User: How can an antibody grip a surface where acidic side chains and histidines sit beside glycine-rich loops and a tryptophan? The target is an EfeO-type cupredoxin-like domain-containing protein from Actinophytocola sp.

Target sequence: MAGCGAESTNTPGTTSDASSSPTGETDAASAAAVSFTVEGGERVSGPEQIDVAVGETVAIEVTSDTADEVHVHGYNKTVALPPGEPATLEFDAAIAGVWEIELHDSGALLTELRVTP

Starting Fv: VH: DVQLQESGPSLVKPSQTLSLTCSVTGDSITSARWSWIRKFPGNRLEYMGYVENDGSAYYNPSLKSRISITRDTSKNQYYLDLNSVTTEDTATYYCANYSLSYWGQGTLVTVSA VL: DIVLTQSPATLSVTPGNSVSLSCRASQSVLEELHWYQQKSHESPRLLIKFASTLESGIPSRFSGSGSGTDFTLSINSVETEDFGMYFCQQYLVLPWTFGGGTKLEIK

In silico complex, binder last:
């Protein structure tokens, strides 16, 4: 099994990457799970961007003190945000590019979704 | 809930600067993005640009050298300045939120000598 | 800029009949297409967002369909209050652009 050809720059052990490390960026269409808190129509916690590969699953949880709606630009995925209640949105990142995830009623940017081919 | 009201002159002379104000009530302008749109005689609509929650702005490339969109957070207002106007800038000007889901009443600005 | 072409330019209809208005984009806008109504002396009113989602407070006789480059706004059983201008708008690529409009008028 010499042949690990070039790809064996892999760290051993766990390729495992494998190992304690993630093996598959593709395994189970790995989920990118992130949470946001919104107050007065403005993100007060949560990342400024989400990075995933094409085909990965994105899961976001958003809690807003006022009613609003999350919209994933390009994907047309939405979830209503009742005041004070966590809402979740899960979808597959099937379209490469940089897309806004916005608070549609208020018009604020929640985060950027960066989907690499 | 949120209301937008345009104000400013209804008549501007060619080569001058057209300056309009949008007053926002029912929400803080710092927590959203806010747009300007205009409608020409003949029903053509043009998106002009928006101001970001941090004060930076986007401008339609067709207007980039002439347009400025700014804000004053203490007054909860944002502004349109369009310089070097010609009669082709005669239009009804609207303010709106970023997603264009709600609009002001619009104000007609005529550019005439 | 993405060009949106609306047809017909004018559509005459007897109240009670149903109509469909067309919007064609010069390149795919996915499902990021909105429809607005504008009556005389009023501001545009959002009717349909994201090609097919009815805006809150809009009568259910309005509906939208399509994706990519071809979109349709349908009005079942047109009422006298529906006469006016209708615009499509793409929401995919800045600057946002609008169609030239369809005038819906009484026949």
């Amino acid at each position: 099994m010499a042949g690990c050809g070039a790809e064996s720059t892999n760290t051993p052990g766990t390729t495992s990457d494998a190992s304690s490390s993630p093996t598959g960026e593709t395994d189970a269409a790995s989920a990118a799970a992130v949470s946001f808190t919104v107050e007065g129509g403005e993100r007060v916690s949560g990342p400024e961007q989400i990075d995933v590969a094409v085909g990965e699953t994105v899961a976001i949880e958003v809690t807003s003190d006022t009613a609003d709606e999350v919209h994933v630009h390009g994907y047309n995925k939405t979830v209503a945000l009742p005041p004070g209640e966590p809402a979740t949105l899960e979808f597959d990142a099937a379209i490469a590019g940089v897309w806004e995830i916005e608070l549609h009623d208020s018009g604020a940017l929640l985060t950027e979704l960066r989907v690499t081919p | 809930d949120v209301q937008l009201q345009e104000s400013g002159p209804s008549l501007v002379k060619p080569s001058q600067t057209l300056s309009l104000t949008c007053s926002v009530t029912g929400d803080s302008i710092t927590s959203a993005r806010w747009s300007w749109i205009r409608k020409f005689p003949g029903n053509r609509l043009e998106y002009m640009g928006y101001v970001e929650n941090d004060g930076s702005a986007y401008y339609n490339p067709s207007l980039k050298s002439r347009i400025s969109i700014t804000r004053d957070t203490s007054k909860n207002q944002y502004y349109l300045d369009l310089n070097s106007v010609t009669t082709e800038d005669t239009a009804t000007y609207y303010c709106a939120n970023y997603s264009l889901s709600y609009w002001g009443q619009g104000t007609l600005v005529t550019v005439s000598a | 800029d993405i060009v949106l072409t609306q047809s017909p330019a004018t559509l005459s209809v007897t109240p009670g009949n149903s109509v469909s208005l067309s919007c064609r984009a010069s390149q795919s806008v996915l499902e990021e297409l909105h429809w607005y109504q504008q009556k005389s002396h009023e501001s545009p009113r959002l009717l349909i967002k994201f090609a097919s989602t009815l805006e809150s407070g809009i009568p259910s006789r309005f509906s939208g369909s399509g994706s990519g480059t071809d979109f349709t706004l349908s009005i079942n059983s047109v009422e006298t209050e529906d006469f006016g201008m209708y615009f499509c708008q793409q929401y995919l690529v800045l600057p946002w652009t609008f169609g030239g409009g369809t005038k819906l008028e009484i026949k």

Expert: It has to replace the water around those polar groups with suitable partners while covering the nonpolar surfaces. All structures and binding effects here are computed estimates that only experiments could confirm. Residues are numbered sequentially along each chain, not by an antibody scheme.

User: VH Ser31 hydrogen-bonds to the target's Gly40 backbone and rests against Gly41, while VL Glu31 hydrogen-bonds to target Asn76. Assess whether VH S31M/VL E31D damages binding.

Expert: It doesn't; predicted binding is stable, and the starting design remains the baseline. VH Met31 only grazes the target, and VL Asp31 touches Asn76 without the bond. New hydrogen bonds from VH Ala32 and Asn53 to target Ser106 and Glu42, respectively, may compensate.

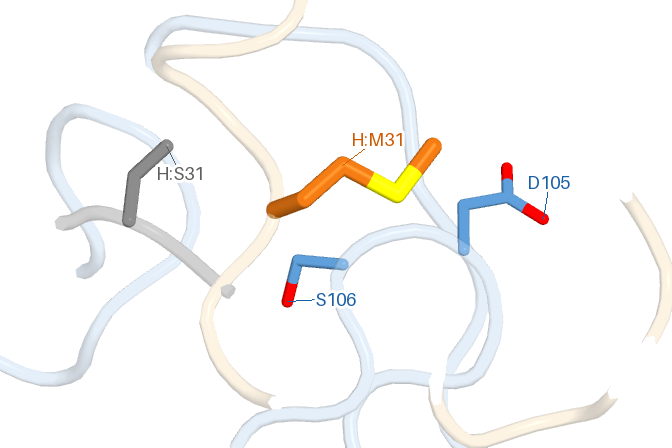
VH S31M is shown near target Asp105 and Ser106, with the old side chain gray, the new one orange and target residues blue. The close-ups each come from a single predicted structure, whose polar contacts are dashed; the discussion ignores those that don't recur across predictions.

User: VH Arg33 forms salt bridges with target Glu100 and Glu102, and VH Ser99 hydrogen-bonds to the target's His104 backbone. Does VH R33Y/S99Q leave binding unchanged?

Expert: No, predicted binding drops sharply, and no reliable pose emerges. Removing a positive charge beside the glutamates is a plausible cause, though the larger glutamine may contribute.

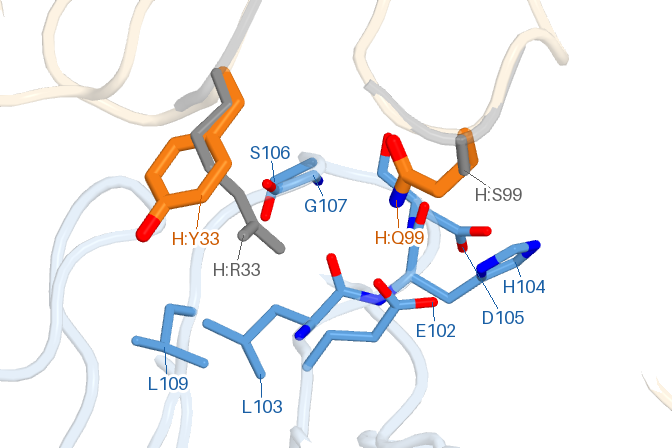
VH R33Y/S99Q is overlaid on the baseline pose near target Glu102, His104 and Gly107.

User: Neither VH Glu52 nor VL Leu94 touches the target consistently. If the binder carried VH E52K/VL L94R, would binding get stronger?

Expert: No, it is expected to stay about the same, so neither substitution is kept. The pose shifts, and VL Arg94 reaches the target's Ala6 backbone and Ser8, without evident benefit.

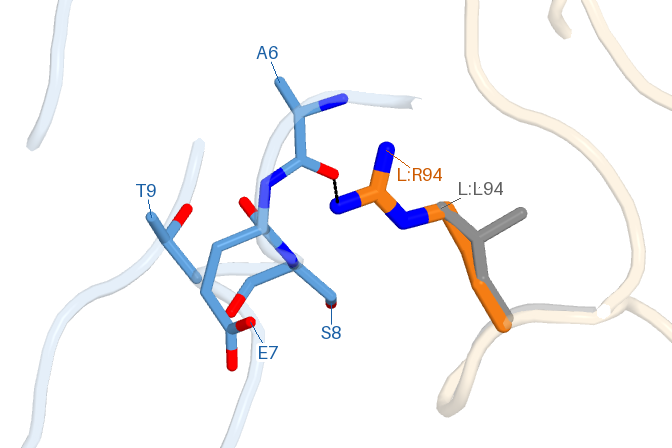
VL L94R is shown beside target Ala6 through Thr9.

User: VH Ala32 grazes target Ser106 through Ala108. VL Tyr91 lies against target His71 and His104, hydrogen-bonding to Glu102 and, through its own backbone, to His73. Assess whether VH A32L/VL Y91N damages binding.

Expert: It does; computed binding suffers badly, and the mutant cannot be placed with confidence. Asparagine probably cannot fill the tyrosine's space, and leucine may crowd the target loop.

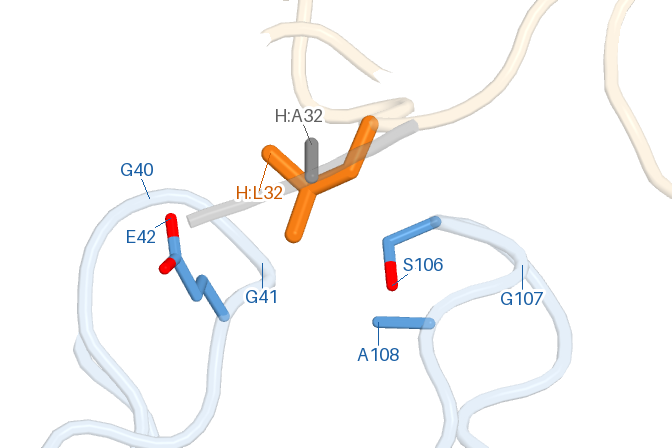
VH A32L is shown near target Gly40 through Glu42 and Ser106 through Ala108.

User: VL Glu32 hydrogen-bonds to target His71 and the Gly74 backbone, and the framework residue VL Lys49 pairs with target Glu69. Does VL E32T/K49R leave binding unchanged?

Expert: No, modelled binding falls steeply, leaving the pose uncertain. Arginine preserves the charge whereas threonine loses both charge and reach, so E32T is the likelier cause, though it isn't isolated.

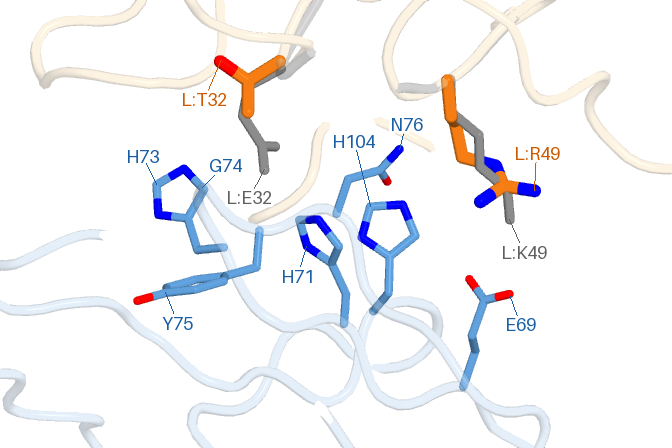
VL E32T/K49R is overlaid on the baseline pose near target Glu69, His71 and Gly74.

User: VH Tyr98 rests on target Gly107, and VL Tyr91 sits by the histidines and Glu102. Would VH Y98H/VL Y91E strengthen binding?

Expert: No, it is predicted to weaken greatly instead, with no dependable pose. A carboxylate at VL position 91 may repel target Glu102, and the smaller VH ring may cost packing too.

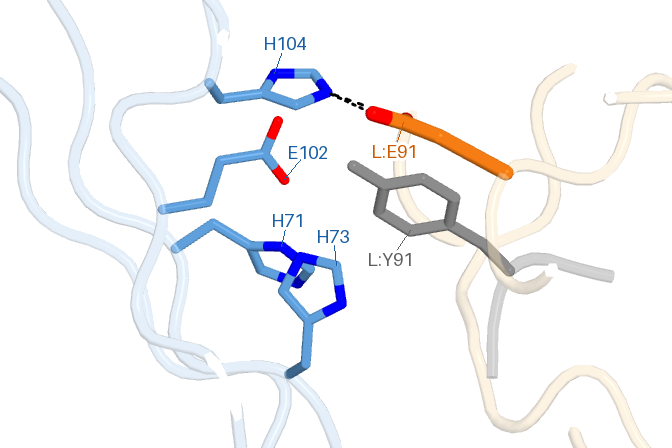
VL Y91E is shown among target His71, His73, Glu102 and His104.

User: VL Leu92 brushes target His73, Gly74 and Trp99. Assess whether VH Y98T/VL L92G, which also removes the ring over target Gly107, damages binding.

Expert: It does; predicted binding suffers heavily, and the new contacts are unresolved. Both substitutions remove packing surface, and glycine may loosen the loop carrying VL Tyr91.

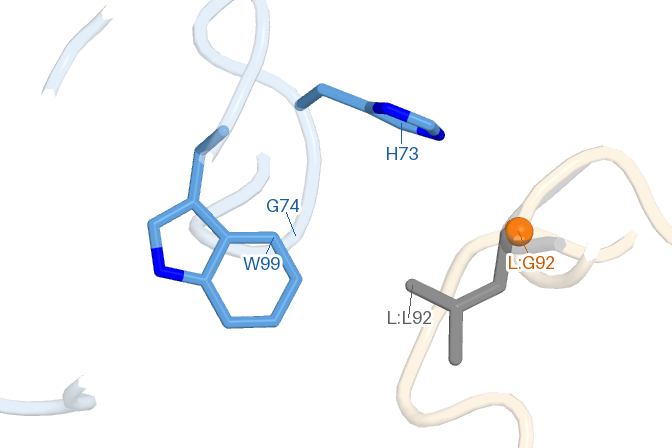
VL L92G is overlaid on the baseline pose near target His73, Gly74 and Trp99.

User: VH Ser99 and VL Phe50 both touch target His104, and the phenylalanine also meets His71 and Asn76. Does VH S99D/VL F50W leave binding unchanged?

Expert: No, computed binding goes down, and no trustworthy pose results. Tryptophan may be too bulky here, or aspartate unwelcome near an already acidic surface.

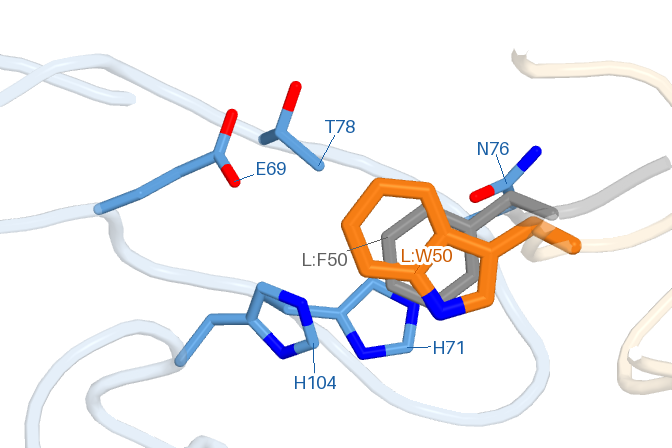
VL F50W is shown near target His71, Asn76 and His104.

User: VH Ser31 bonds to the target's Gly40 backbone, while VL Leu92 has only glancing contacts. With VH S31T/VL L92N, would binding get stronger?

Expert: No, it is expected to weaken greatly. There is no reliable pose, and the old contacts don't explain so large a loss.

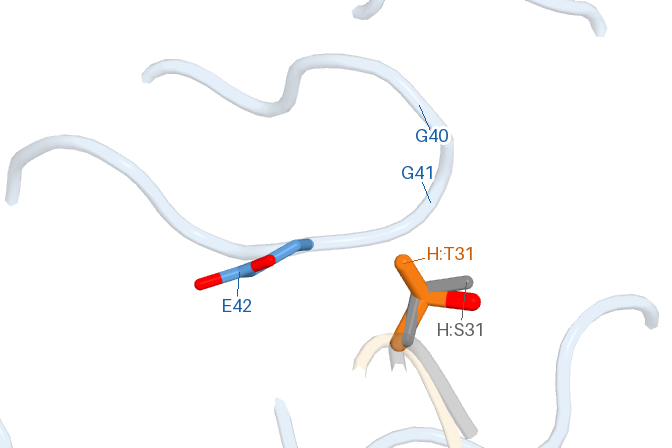
VH S31T is shown beside target Gly40, Gly41 and Glu42.

User: VL Leu30 leans on target Gly74 and Trp99, and VL Val93 has no lasting contact. Assess whether VL L30V/V93F damages binding.

Expert: It doesn't; predicted binding improves, and this mutant becomes the baseline. VL Val30 only skims the target, but VL Phe93 reaches target Asn10 and Pro12, and VH Arg33 gains a backbone-to-backbone bond with target Gly107. The aromatic packing may outweigh lost hydrogen bonds to target His71 and Asn76, though either substitution could contribute.

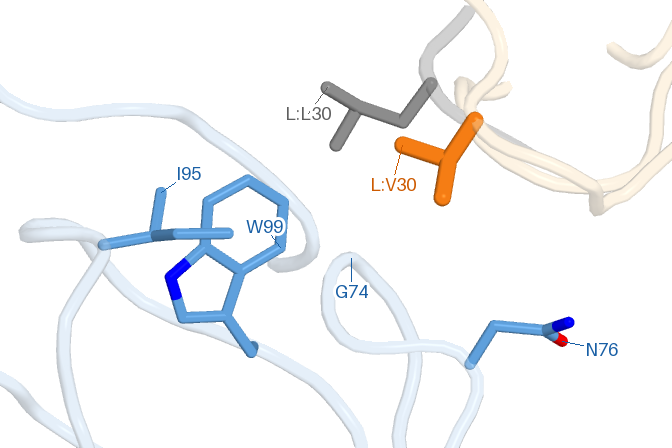
VL L30V is shown near target Gly74, Asn76 and Trp99.

User: VH Tyr102 grazes target Asp105, and VL Phe93 now covers target Asn10 and Pro12. Does VH Y102E/VL F93L leave binding unchanged?

Expert: No, modelled binding goes down. VH Glu102 finds no steady partner, and VL Leu93 merely brushes target Trp99. Losing the ring's packing probably hurts, as may the added negative charge.

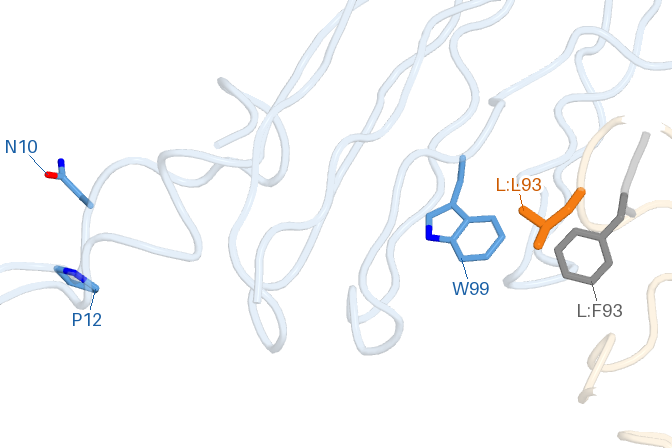
VL F93L is shown near target Asn10, Pro12 and Trp99.

User: VH Glu52 still lacks a steady contact. VL Leu92 now touches target His73 and bonds through its backbone to Asn10. Would VH E52K/VL L92T strengthen binding?

Expert: Yes, it is predicted to get stronger, and both substitutions join the baseline. VL Thr92 keeps the backbone bond, VL Glu32 gains bonds to target His71 and the Asn76 backbone, and VL Phe93 meets target Trp99, although VH Tyr98 and Ser99 lose contacts. Threonine may help the VL loops settle. VH Lys52 has no stable contact, but its charge could suit this acidic target.

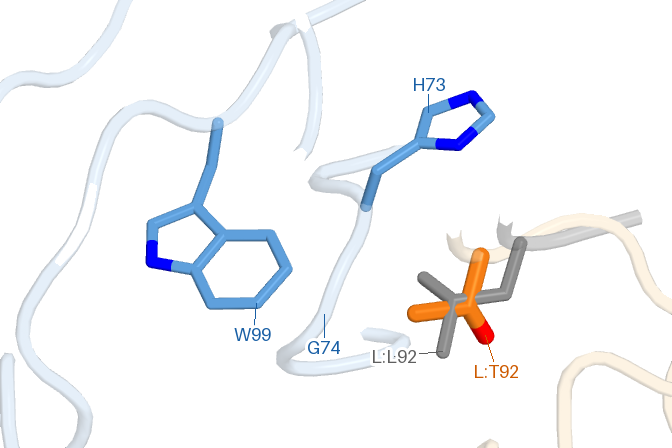
VL L92T is shown near target His73, Gly74 and Trp99.

User: VH Arg33 holds target Glu100, Glu102 and the Gly107 backbone, while VL Phe50 lies against target His71 and His104. Assess whether VH R33S/VL F50V damages binding.

Expert: It does; computed binding suffers severely, with no convincing pose. Serine cannot form the salt bridges and valine offers the histidines no ring, so either loss could be responsible.

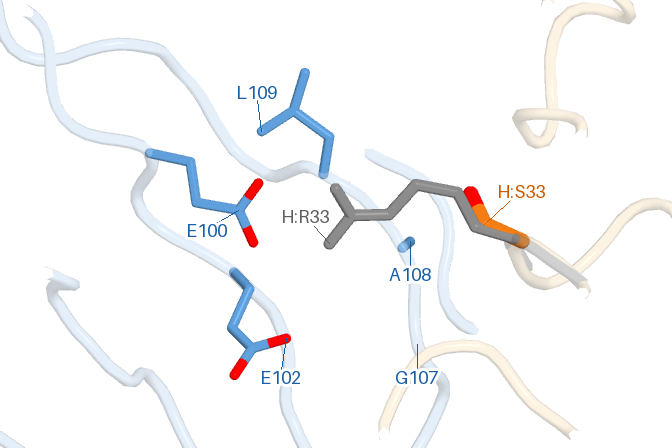
VH R33S is overlaid on the baseline pose near target Glu100, Glu102 and Gly107.

User: VL Leu94 now contacts target Thr9, and VL Trp96 rests on target His73. Does VL L94H/W96Y leave binding unchanged?

Expert: No, predicted binding goes up, making this the baseline. VL His94 hydrogen-bonds to the target's Thr9 backbone and to Asn10, while VL Thr92 gives up its Asn10 bond. VL Tyr96 makes only light contact. The histidine's polar network is a plausible reason, though the smaller ring at 96 may also help.

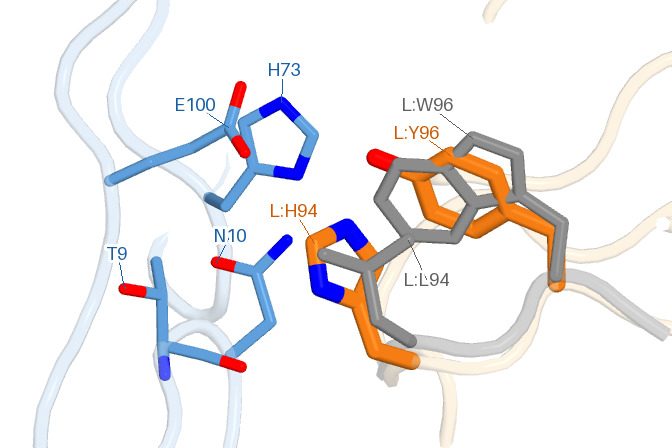
VL L94H/W96Y is shown near target Thr9, Asn10, His73 and Glu100.

User: VH Ala32 sits against target Gly107, and VL Phe93 against target Pro12 and Trp99. If the binder carried VH A32Y/VL F93M, would binding get stronger?

Expert: No, it is expected to weaken instead. VL Met93 keeps Trp99 but loses Pro12. VH Tyr32 meets target Ser106, and its bulk may displace VH Arg33, which loses its salt bridge to target Glu102 and its backbone pairing with Gly107.

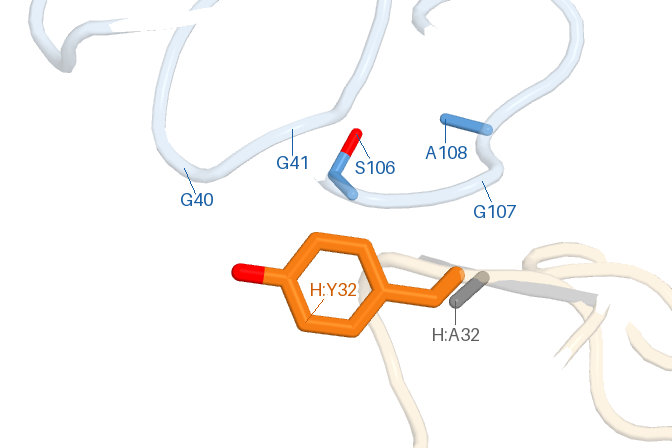
VH A32Y is shown near target Gly40, Gly41, Ser106 and Gly107.

User: VH Ser99 now just skims target His104, while VL Tyr91 contacts target His71, His73, Glu102 and His104. Assess whether VH S99G/VL Y91L damages binding.

Expert: It does; modelled binding suffers greatly, and the pose is undetermined. Leucine lacks tyrosine's flat ring and hydroxyl, suggesting that hydrophobicity alone is insufficient, although glycine may also loosen the VH loop.

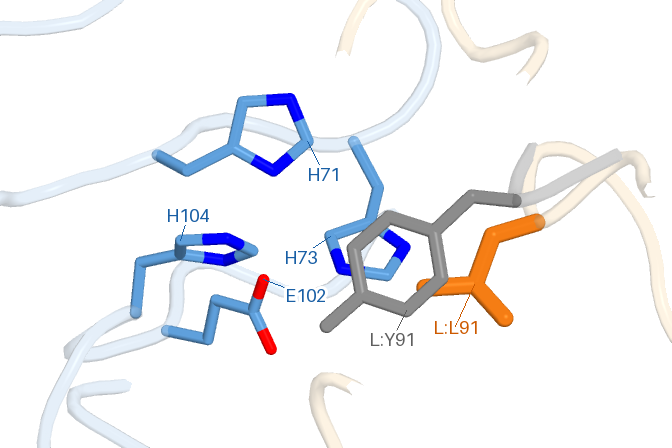
VL Y91L is shown among target His71, His73, Glu102 and His104.

User: VL Glu32 bonds to target His71 and the Gly74 and Asn76 backbones, sharing the histidine patch with VL Tyr91. Does VL E32Q/Y91A leave binding unchanged?

Expert: No, predicted binding drops sharply, with no credible pose. Every mutant replacing VL Tyr91 fares similarly, which implicates the tyrosine, but each carries another substitution, here the loss of Glu32's charge.

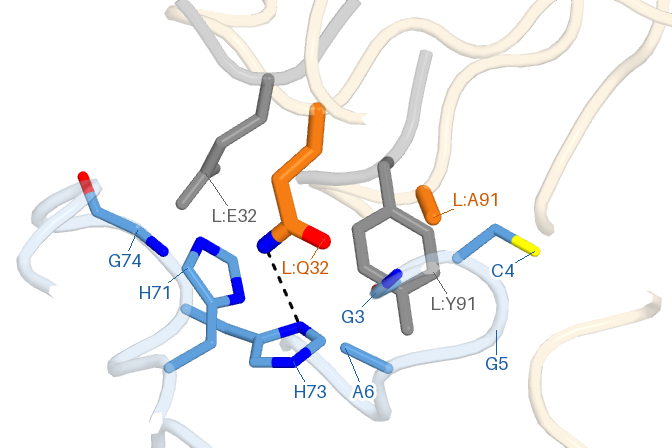
VL E32Q/Y91A is overlaid on the baseline pose near target His71, His73 and Gly74.

User: Which design is best overall?

Expert: The one carrying VH E52K and VL L30V/L92T/V93F/L94H/W96Y. It is predicted to bind far better than the start, with a confidently modelled interface.

Its sequence: VH: DVQLQESGPSLVKPSQTLSLTCSVTGDSITSARWSWIRKFPGNRLEYMGYVKNDGSAYYNPSLKSRISITRDTSKNQYYLDLNSVTTEDTATYYCANYSLSYWGQGTLVTVSA VL: DIVLTQSPATLSVTPGNSVSLSCRASQSVVEELHWYQQKSHESPRLLIKFASTLESGIPSRFSGSGSGTDFTLSINSVETEDFGMYFCQQYTFHPYTFGGGTKLEIK

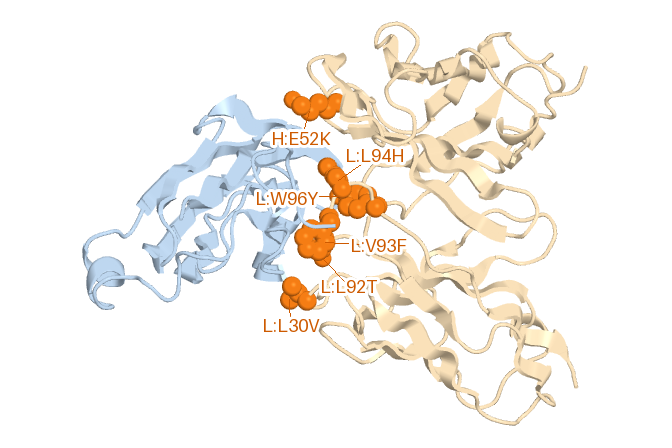
The whole final complex shows the target in pale blue, the binder in pale orange and the side chains that differ from the start as orange spheres.

User: What does this target want from a binder?

Expert: The predictions favor a positive charge, VH Arg33, against target Glu100 and Glu102, and a hydroxyl-bearing ring, VL Tyr91, between the target's histidines and Glu102. Around target His71, they favor the long hydrogen-bond acceptor VL Glu32 and the moderately sized ring of VL Phe50.

The predicted gains cluster around the third VL binding loop, with aromatic Phe93 against target Pro12 and Trp99, polar His94 bonding to target Thr9 and Asn10, and compact Thr92 alongside. These arrive with VL Val30, VL Tyr96 and VH Lys52, respectively, so individual credit remains an inference.

The predictions argue against removing the arginine or the interface's tyrosine and phenylalanine rings, enlarging VH Ala32, or adding acidic side chains near target Glu102 through Asp105. Lightly touching positions also deserve care, since the mutants with glycine or asparagine at VL position 92 are both predicted to bind far worse.